# Tuning an antibody Fv against Drosophila LAMTOR3

The surface this antibody covers on the Ragulator complex protein LAMTOR3 homolog of Drosophila melanogaster includes a largely nonpolar strand, the helices at both ends of the chain and a loop carrying acidic side chains. Every structure and binding outcome described here is computed, and none is measured.

Target sequence: MSDDIKKYLDGLLQKVSGLYVIQITDRDGVPLLRVSQEKNVDFALMPSFIPTFTTACDQASKLGLGRNKTIISMYSNYQVVQMNKLPLILTFVGAENCNTGHILALEHQVDGYLEDIKQAVTEA

Starting Fv: VH: EVTLKESGPALVKPTQTLTLTCTFSGFSLSKFFLLAGWIRQPPGKALEWLANIYLGDWPVYNPSLKNRLTISKDTSKNQVVLTMTNMDPVDTATYYCARGGLLKLDVWGQGTMVTVSS VL: DIQMTQSPSSLSASVGDRVTITCLASEDIRNRLAWYQQKPGKAPKLLIYAADKLQSGVPSRFSGSGSGTDYTLTISSLQPEDFATYYCQQYLGYFWTFGGGTKVEIK

This is the structural model for those sequences.
Amino acid sequence: MSDDIKKYLDGLLQKVSGLYVIQITDRDGVPLLRVSQEKNVDFALMPSFIPTFTTACDQASKLGLGRNKTIISMYSNYQVVQMNKLPLILTFVGAENCNTGHILALEHQVDGYLEDIKQAVTEA
Amino acid sequence: EVTLKESGPALVKPTQTLTLTCTFSGFSLSKFFLLAGWIRQPPGKALEWLANIYLGDWPVYNPSLKNRLTISKDTSKNQVVLTMTNMDPVDTATYYCARGGLLKLDVWGQGTMVTVSS
Amino acid sequence: DIQMTQSPSSLSASVGDRVTITCLASEDIRNRLAWYQQKPGKAPKLLIYAADKLQSGVPSRFSGSGSGTDYTLTISSLQPEDFATYYCQQYLGYFWTFGGGTKVEIK
């Protein structure tokens, strides 16, 4: 199971041109799983990275449109897609020109493994 | 029951490379688990975190020991391995492996004492 | 880096005393804090995780509290087996850190 998840996620990185990182943490940024390729994107490992998303998601949920599920942040050299998959945060980091729609479609392909991780987190 | 046991040399000379092995019993590393890590304790001193390995073979290291540490997982032997280069007498400590879930280190090995001296 | 300042470094107490140990984090760690007990020659044992959650098999006289940067371990009525060294540990940041420890000795 754990060896299979790494191979599977590495495969997903290769399916989307320009995708650098798939990362799974809790709401507060505690690391769980990360796969990456070719480019070191250490800023996604900063202690403030995930809590910044959590704060932004909480504020966006106050707009009367319901709970925010996804934040897409476009920077000069990167795009960051962060999805609220309570109790987990799913984060994708790609090149600025990486296809956002392809990144969004990956959610369904990781959902099965997310359920296994959610069970472990909840039962612990 | 899950148990962990550290193994490696009790005595290492300065500049040598230390290799420590943590062997899991009662649990297979090929199955789902969240993390394993290494912690050391110099005699009479506080605990010091060294490294973790997460799902996806993702290593994270103590930055004060950067470039000296390598952590890896060998599922065929049911082991987590720590390598530490350029050993020095100040690295004399008891070395523990531990595993945990997302929020805690709940299973620890008994520890192995490593002395670094001529 | 998130630094943990644990106090006191040692204390003396009698059986039955209420004991309080504190940890101060250098920044908000969002309750990602664990407490460990260590007896001489033994591996640390997890007592409390997530700041206030009691690990299975740990006596109810142990409790954790706090939030933000300030965290406390309390032993409501000290028992003979509780004379040990206690460590806090944050696990929010990229790098984990332990407090310096608190040795609880018999008075």
């Amino acid at each position: 199971m754990s060896d299979d998840i790494k191979k599977y996620l590495d495969g997903l990185l290769q399916k989307v041109s320009g995708l650098y990182v798939i990362q799974i943490t809790d709401r507060d940024g505690v690391p769980l799983l990360r796969v990456s390729q070719e480019k070191n994107v250490d800023f996604a490992l900063m202690p403030s990275f995930i809590p910044t998303f959590t704060t932004a998601c909480d504020q966006a949920s106050k707009l009367g449109l319901g709970r925010n599920k996804t934040i897409i942040s476009m920077y000069s050299n990167y795009q960051v897609v962060q999805m609220n998959k309570l109790p987990l945060i799913l984060t994708f980091v790609g090149a600025e020109n990486c296809n956002t729609g392809h990144i969004l479609a990956l959610e369904h392909q990781v959902d099965g493994y997310l359920e296994d991780i959610k069970q472990a987190v909840t039962e612990a | 029951e899950v148990t962990l046991k550290e193994s490696g040399p009790a005595l290492v000379k300065p500049t040598q490379t230390l290799t420590l092995t943590c062997t899991f019993s009662g649990f297979s590393l090929s199955k789902f688990f969240l993390l394993a890590g290494w912690i050391r304790q110099p005699p009479g001193k506080a605990l010091e975190w060294l490294a973790n390995i997460y799902l996806g073979d993702w290593p994270v290291y103590n930055p004060s020991l950067k470039n000296r540490l390598t952590i890896s997982k060998d599922t065929s032997k049911n082991q987590v391995v720590l390598t530490m280069t350029n050993m020095d007498p100040v690295d004399t400590a008891t070395y523990y492996c531990a595993r945990g879930g997302l929020l805690k280190l709940d299973v620890w090995g008994q520890g192995t004492m490593v002395t670094v001296s001529s | 880096d998130i630094q943990m300042t644990q106090s006191p470094s040692s204390l003396s107490a009698s059986v039955g005393d209420r004991v309080t140990i504190t940890c101060l984090a250098s920044e908000d760690i969002r309750n990602r804090l664990a407490w460990y007990q260590q007896k001489p020659g033994k591996a640390p044992k997890l007592l409390i995780y997530a700041a206030d959650k009691l690990q299975s098999g740990v006596p109810s006289r142990f409790s954790g509290s706090g939030s933000g940067t300030d965290y406390t371990l309390t032993i409501s009525s000290l028992q003979p087996e509780d004379f040990a060294t206690y460590y806090c540990q944050q696990y929010l940041g990229y790098f984990w850190t332990f407090g310096g420890g608190t040795k609880v000795e018999i008075k």

Numbering runs sequentially along each chain, without an antibody scheme. Binder residues are marked heavy or light, and unmarked residues are the target's.

## Round 1: heavy F33L/light L92F

Heavy Phe33 in CDR-H1 grazes Ser2, while light Leu92 in CDR-L3 brushes Asp28, Gly29 and Val30. In the prediction, the pair of changes seems to leave affinity intact, so the starting design remains the running best.

Light Phe92 rests against Asp28, and heavy Leu33 finds no lasting partner. Hydrogen bonds to Ser2 disappear elsewhere, perhaps offsetting the added packing.

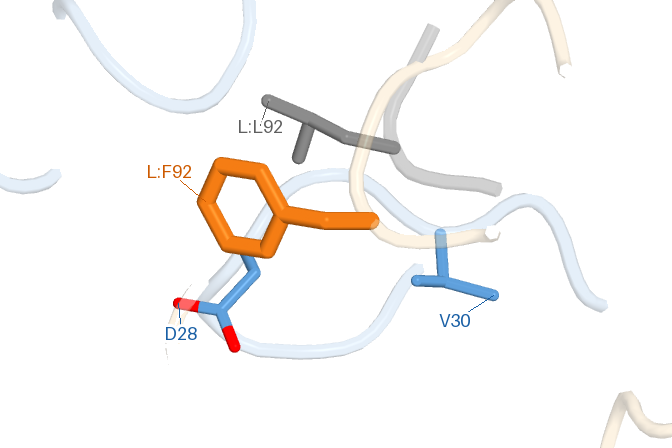
Light L92F is shown with the old side chain in gray, the new one in orange and target Asp28 and Val30 in blue. Only one of the repeated predictions is pictured each time, with dashes for its possible hydrogen bonds; only those that persist from model to model count as bonds in the text.

## Round 2: heavy L55W

Heavy Leu55 in CDR-H2 touches Ser2, Leu33 and Ile117, and shares a backbone hydrogen bond with Leu32. Set against the running best, the L55W variant is indistinguishable in predicted binding and is not kept.

The pose shifts: tryptophan lies against Met1, Ser2, Ile5 and Ile117, and its backbone bond moves to Leu33. The site apparently accommodates a larger nonpolar group by rearranging.

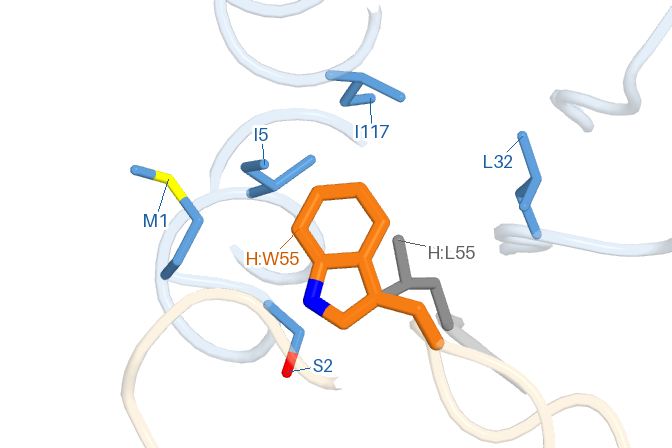
Heavy L55W appears with target Met1, Ser2, Ile5, Leu32 and Ile117, the old binder overlaid on the new pose.

## Round 3: heavy K31Y/light R30Y

Heavy Lys31 hydrogen-bonds to Ser2 through its backbone, and light Arg30 in CDR-L1 leans on Pro51. This form of the binder is predicted to grip the target far less tightly and is dropped.

No reliable binding arrangement emerges, and this round alone cannot apportion the loss between the two tyrosines.

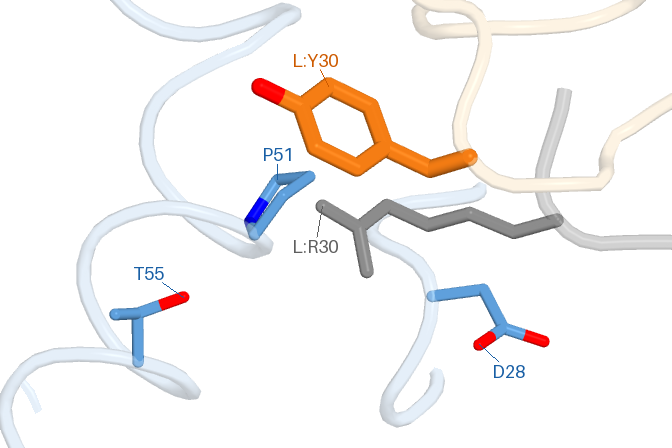
Light R30Y is drawn with target Asp28, Pro51 and Thr55.

## Round 4: heavy L55T

Threonine replaces heavy Leu55, which sits among Ser2, Leu33 and Ile117. The expected effect is that binding gets weaker, so leucine stays.

The variant's placement is uncertain. Since leucine and tryptophan both serve, the position probably needs more nonpolar surface than threonine offers.

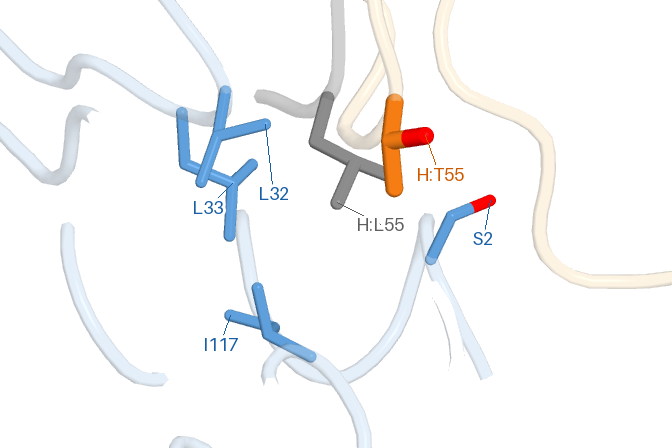
Heavy L55T is shown with target Ser2, Leu32, Leu33 and Ile117.

## Round 5: heavy F32S/G56A

Heavy Phe32 covers Met1, Asp116, Ile117 and Ala120, and heavy Gly56 skims Lys6, Leu33 and Arg34. With both changes in place, the modelled binder appears to match the running best, and neither is kept.

Heavy Ser32 only just reaches Met1, while heavy Ala56 meets Lys6 and Leu33. Either the aromatic ring contributes little, or the new packing makes up for its removal.

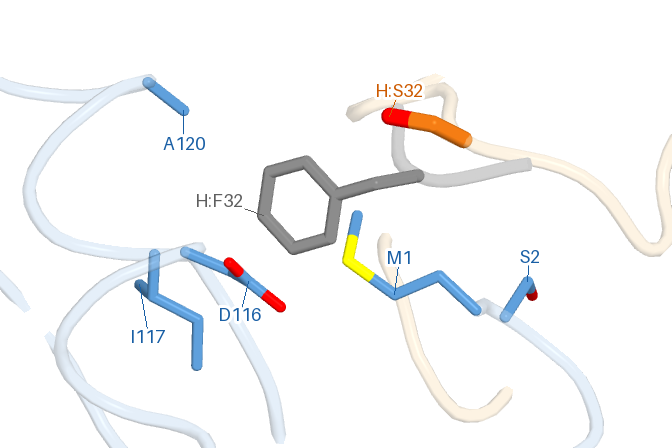
Heavy F32S appears with target Met1, Ser2, Asp116, Ile117 and Ala120.

## Round 6: heavy W58Y/light R30S

Heavy Trp58 in CDR-H2 spans Pro31, Leu33, Arg34 and Leu45, and light Arg30 touches Pro51. In computed binding, a large advantage goes to the running best.

The variant has no dependable pose. Both side chains shrink and a positive charge goes, so either change could be responsible.

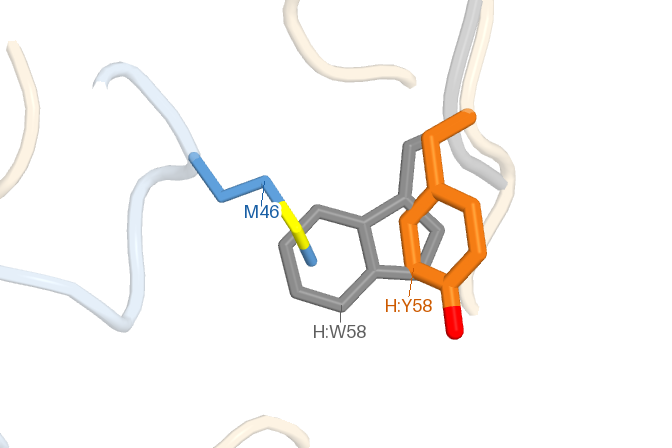
Heavy W58Y is drawn with target Met46, the old binder overlaid on the new pose.

## Round 7: light R30Y

Light Arg30, the neighbor of Pro51, now becomes tyrosine on its own. The change seems to diminish predicted affinity sharply and is rejected.

The binder cannot be placed with confidence, and this change alone could account for round 3. Arginine's charge may matter beside the target's acidic loop.

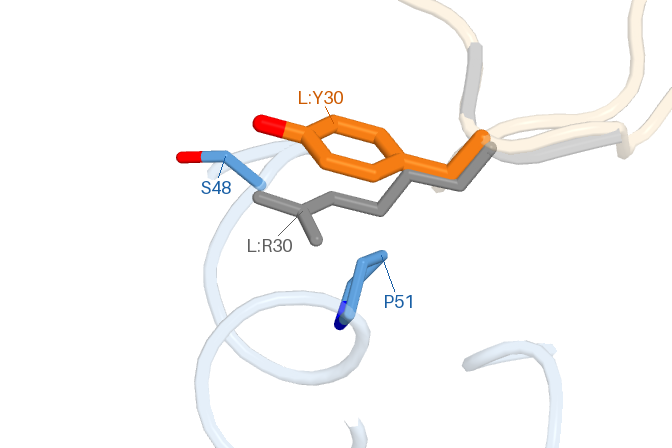
Light R30Y appears with target Ser48 and Pro51, the old binder superimposed on the new pose.

## Round 8: heavy S30R/W58D

Heavy Ser30 forms backbone hydrogen bonds with Met1 and Ser2, and heavy Trp58 covers the patch around Pro31 and Leu33. Compared with the running best, the variant is far inferior in predicted binding and is discarded.

Its contacts cannot be read reliably. Aspartate plausibly suits this mostly nonpolar patch poorly, although its effect is not separated from the arginine's.

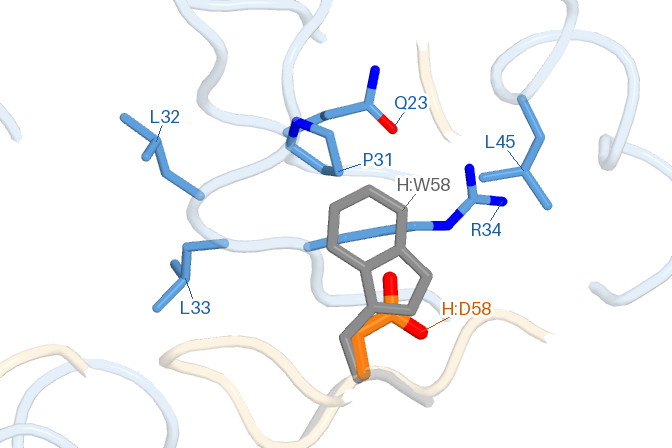
Heavy W58D is shown with target Gln23, Pro31, Leu32, Leu33, Arg34 and Leu45.

## Round 9: heavy L34F/K104F

Heavy Leu34 in CDR-H1 lightly touches Leu32, and heavy Lys104 in CDR-H3 grazes Ala124. This form is expected to grip the target about as tightly as the running best, which stands.

Neither phenylalanine holds a steady contact. The pose shifts, and heavy Phe33 takes over Met1 and Asp116 from heavy Phe32, which suggests an even trade.

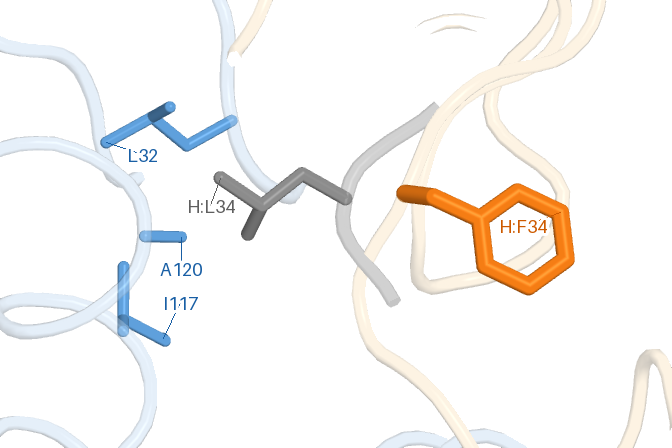
Heavy L34F is drawn with target Leu32, Ile117 and Ala120.

## Round 10: heavy F32N

A small polar side chain replaces heavy Phe32, which contacts Met1, Asp116, Ile117 and Ala120. The predicted effect is that binding gets stronger, and this variant becomes the running best.

Heavy Asn32 has no persistent target contact, but its neighbors gain some. Heavy Lys31 forms a backbone bond with Met1, heavy Phe33 meets Ser2 and heavy Leu34 meets Ala120. The loop may settle better with asparagine. Losing the ring may not be the whole explanation, since serine, paired with heavy G56A, only ties.

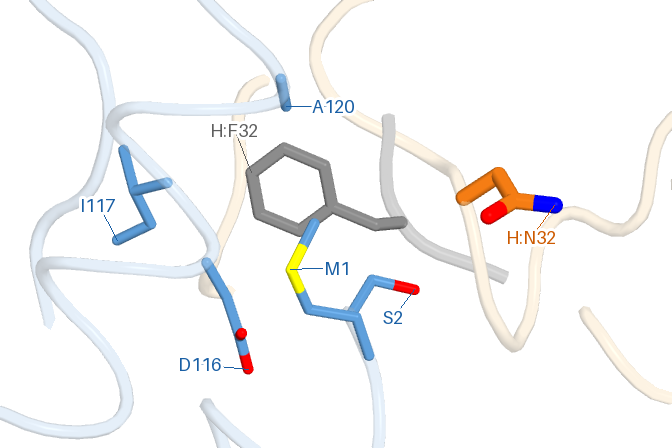
Heavy F32N appears with target Met1, Ser2, Asp116, Ile117 and Ala120.

## Round 11: heavy G101P

Heavy Gly101 in CDR-H3 has no regular partner on the target. With G101P in place, the binder appears to match the running best in computed binding, so glycine stays.

Proline brushes Ala120 and Glu123. CDR-H1 gains packing through heavy Phe33 but loses backbone bonds, and these effects may cancel.

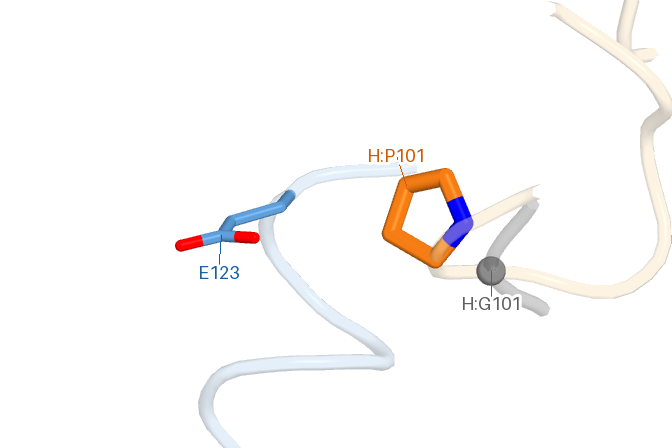
Heavy G101P is shown with target Glu123.

## Round 12: light R30M

In the running best, light Arg30 touches Pro51 and Asp28 and forms a salt bridge with the latter. Between R30M and the running best, the predicted advantage lies heavily with the running best.

No trustworthy pose results. Methionine is long and flexible like arginine, yet fares poorly, as tyrosine does. That points to the charged tip as the important feature.

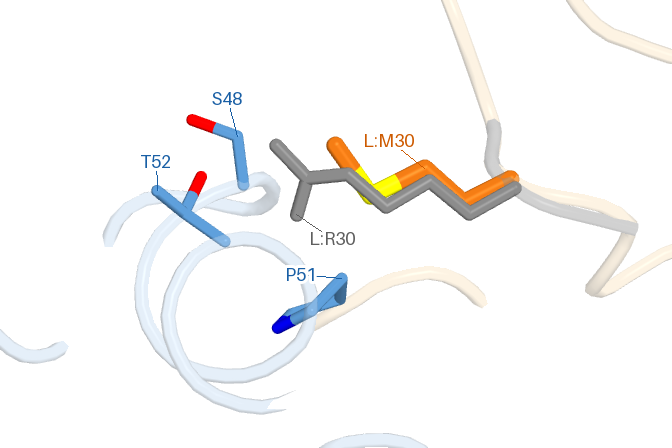
Light R30M is drawn with target Ser48, Pro51 and Thr52, the old binder overlaid on the new pose.

## Round 13: heavy L34F/light L92F

Heavy Leu34 now rests on Ala120, and light Leu92 on Asp28. Together the changes seem to enhance predicted affinity greatly, and both enter the running best.

Light Phe92 stays against Asp28, while heavy Phe34 merely skims Ser2. Heavy Ser30 gains packing and a backbone bond with Asp3, and heavy Phe33 reaches Met1, though heavy Lys73 loses its salt bridge to Asp3. A reseated CDR-H1 may explain the gain, but neither change can claim it alone. Each belongs to a tied pair in round 1 or 9, so context appears to matter.

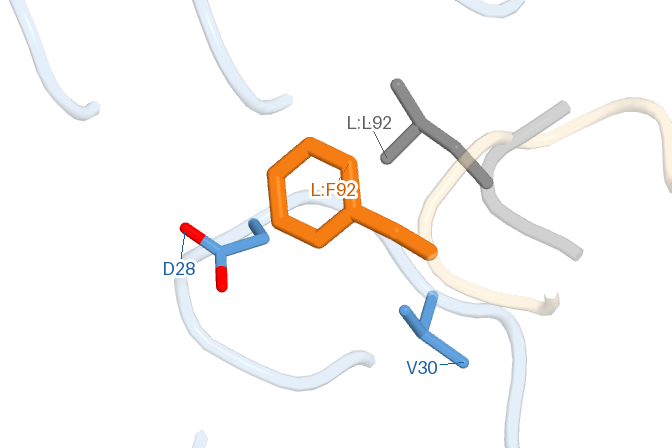
Light L92F appears with target Asp28 and Val30.

## Round 14: heavy F33L

Heavy Phe33 now lies across Met1, Ser2, Asp116, Ile117 and Ala120. Set against the running best, the F33L variant is slightly superior in predicted binding and takes its place.

Leucine keeps only Met1 and Ile117. These nonpolar partners may be the ones that count, with a smaller side chain fitting them a little more easily.

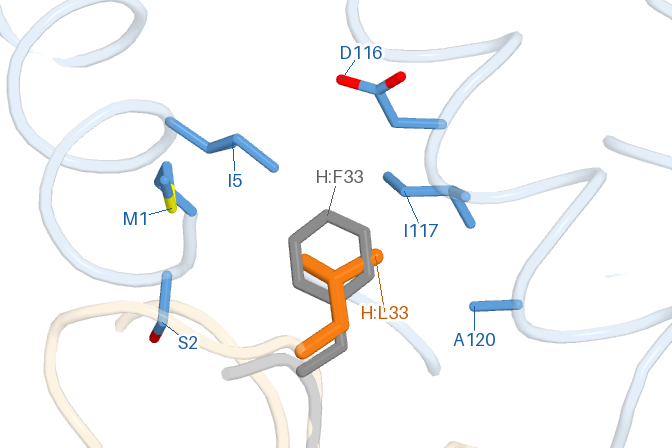
Heavy F33L is shown with target Met1, Ser2, Ile5, Asp116, Ile117 and Ala120.

## Round 15: heavy D106L

Heavy Asp106, at the base of CDR-H3, makes no sustained contact with the target. The D106L form is predicted to grip far less tightly and is set aside.

Leucine makes no such contact either. Elsewhere, backbone bonds to Asp3 and Arg34 vanish, and heavy Asp57 comes close to the like-charged Asp3. The effect looks indirect, perhaps because aspartate supports the shape of its loop.

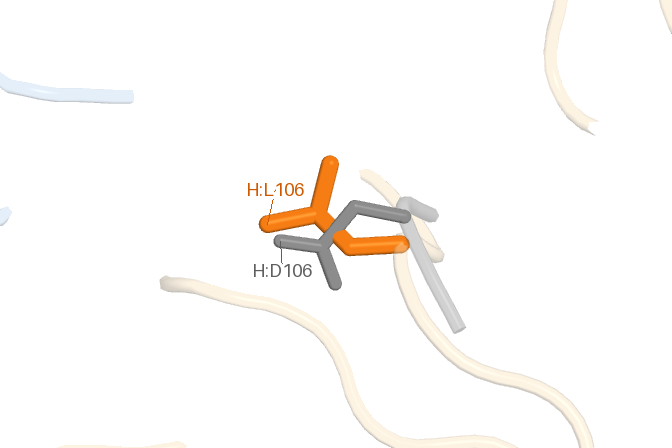
Heavy D106L is shown with no target residue near enough to draw.

## Round 16: heavy L102V

Heavy Leu102 in CDR-H3 nestles against Leu32 and Ala120. The expected effect of L102V is that binding gets neither stronger nor weaker, so leucine remains.

The shorter valine retains Ala120 but gives up Leu32, which suggests that the longer reach is dispensable.

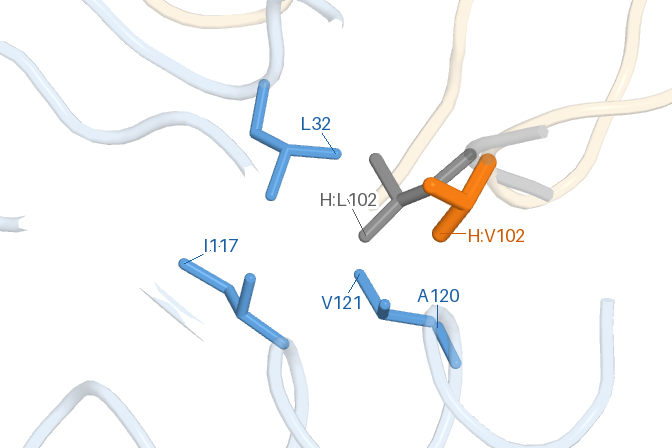
Heavy L102V is drawn with target Leu32, Ile117, Ala120 and Val121.

## Round 17: light R32Q/F92K

Light Arg32 forms salt bridges with Asp26 and Asp28, and light Phe92 lies against Asp28. With both changes in place, the modelled binder appears to underperform the running best slightly, and they are not kept.

Glutamine only brushes the aspartates, while lysine keeps the packing on Asp28. The lost salt bridges are a plausible cost, possibly softened by the new positive charge nearby.

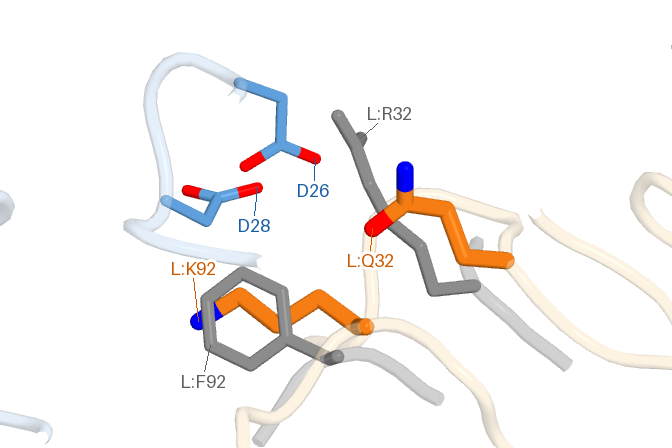
Light R32Q/F92K appears with target Asp26 and Asp28.

## Round 18: heavy D57W

Heavy Asp57 in CDR-H2 shares a backbone hydrogen bond with Arg34. In predicted binding, the running best holds a large advantage over D57W and is retained.

The variant's position on the target is unresolved. A backbone bond does not by itself explain a side-chain preference, though tryptophan's bulk may disturb the loop that presents it.

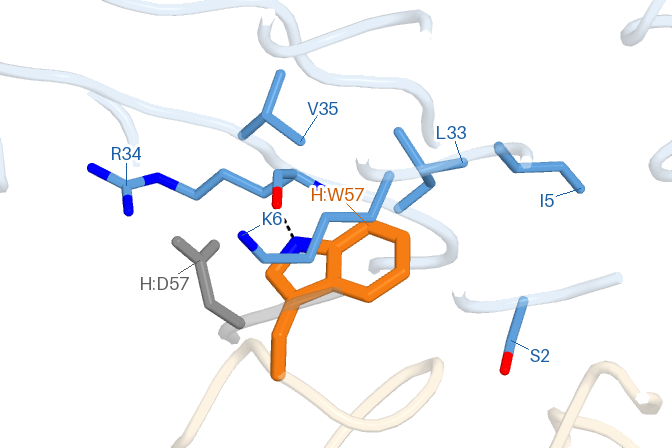
Heavy D57W is shown with target Ser2, Ile5, Lys6, Leu33, Arg34 and Val35, the old binder overlaid on the new pose.

## The resulting design

The best design overall is the round 14 variant, carrying heavy F32N/F33L/L34F and light L92F. It is predicted to bind far better than the starting Fv, and its interface is modelled with confidence.

Final Fv: VH: EVTLKESGPALVKPTQTLTLTCTFSGFSLSKNLFLAGWIRQPPGKALEWLANIYLGDWPVYNPSLKNRLTISKDTSKNQVVLTMTNMDPVDTATYYCARGGLLKLDVWGQGTMVTVSS VL: DIQMTQSPSSLSASVGDRVTITCLASEDIRNRLAWYQQKPGKAPKLLIYAADKLQSGVPSRFSGSGSGTDYTLTISSLQPEDFATYYCQQYFGYFWTFGGGTKVEIK

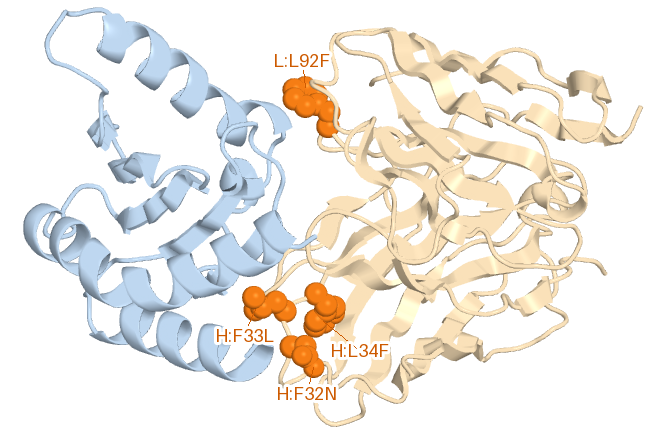
The whole final complex shows the target in pale blue, the binder in pale orange and side chains that differ from the start as orange spheres.

## What this target wants from a binder

At the acidic loop, the predictions favor positive charge. Light Arg30 pairs with Asp28, and light Arg32 with Asp26 and Asp28, while light Phe92 packs alongside. The case is firmest for light Arg30, where tyrosine and methionine are each very costly.

Along the strand from Leu32 to Arg34, they favor backbone hydrogen bonds from CDR-H2, supported by a sizable nonpolar residue at heavy 55. Heavy Trp58 covers a broad patch and looks worth keeping, although it is only ever changed alongside another residue.

At the terminal helices, they favor a CDR-H1 whose backbone bonds to Ser2 and Asp3, with asparagine at heavy 32 and leucine at heavy 33 against Met1 and Ile117. Heavy Phe34 is favored in combination with light Phe92, and either leucine or valine serves at heavy 102.

The predictions argue against neutral residues at light 30, threonine at heavy 55, tryptophan at heavy 57 and leucine in place of heavy Asp106, which appears to matter even without a steady contact on the target.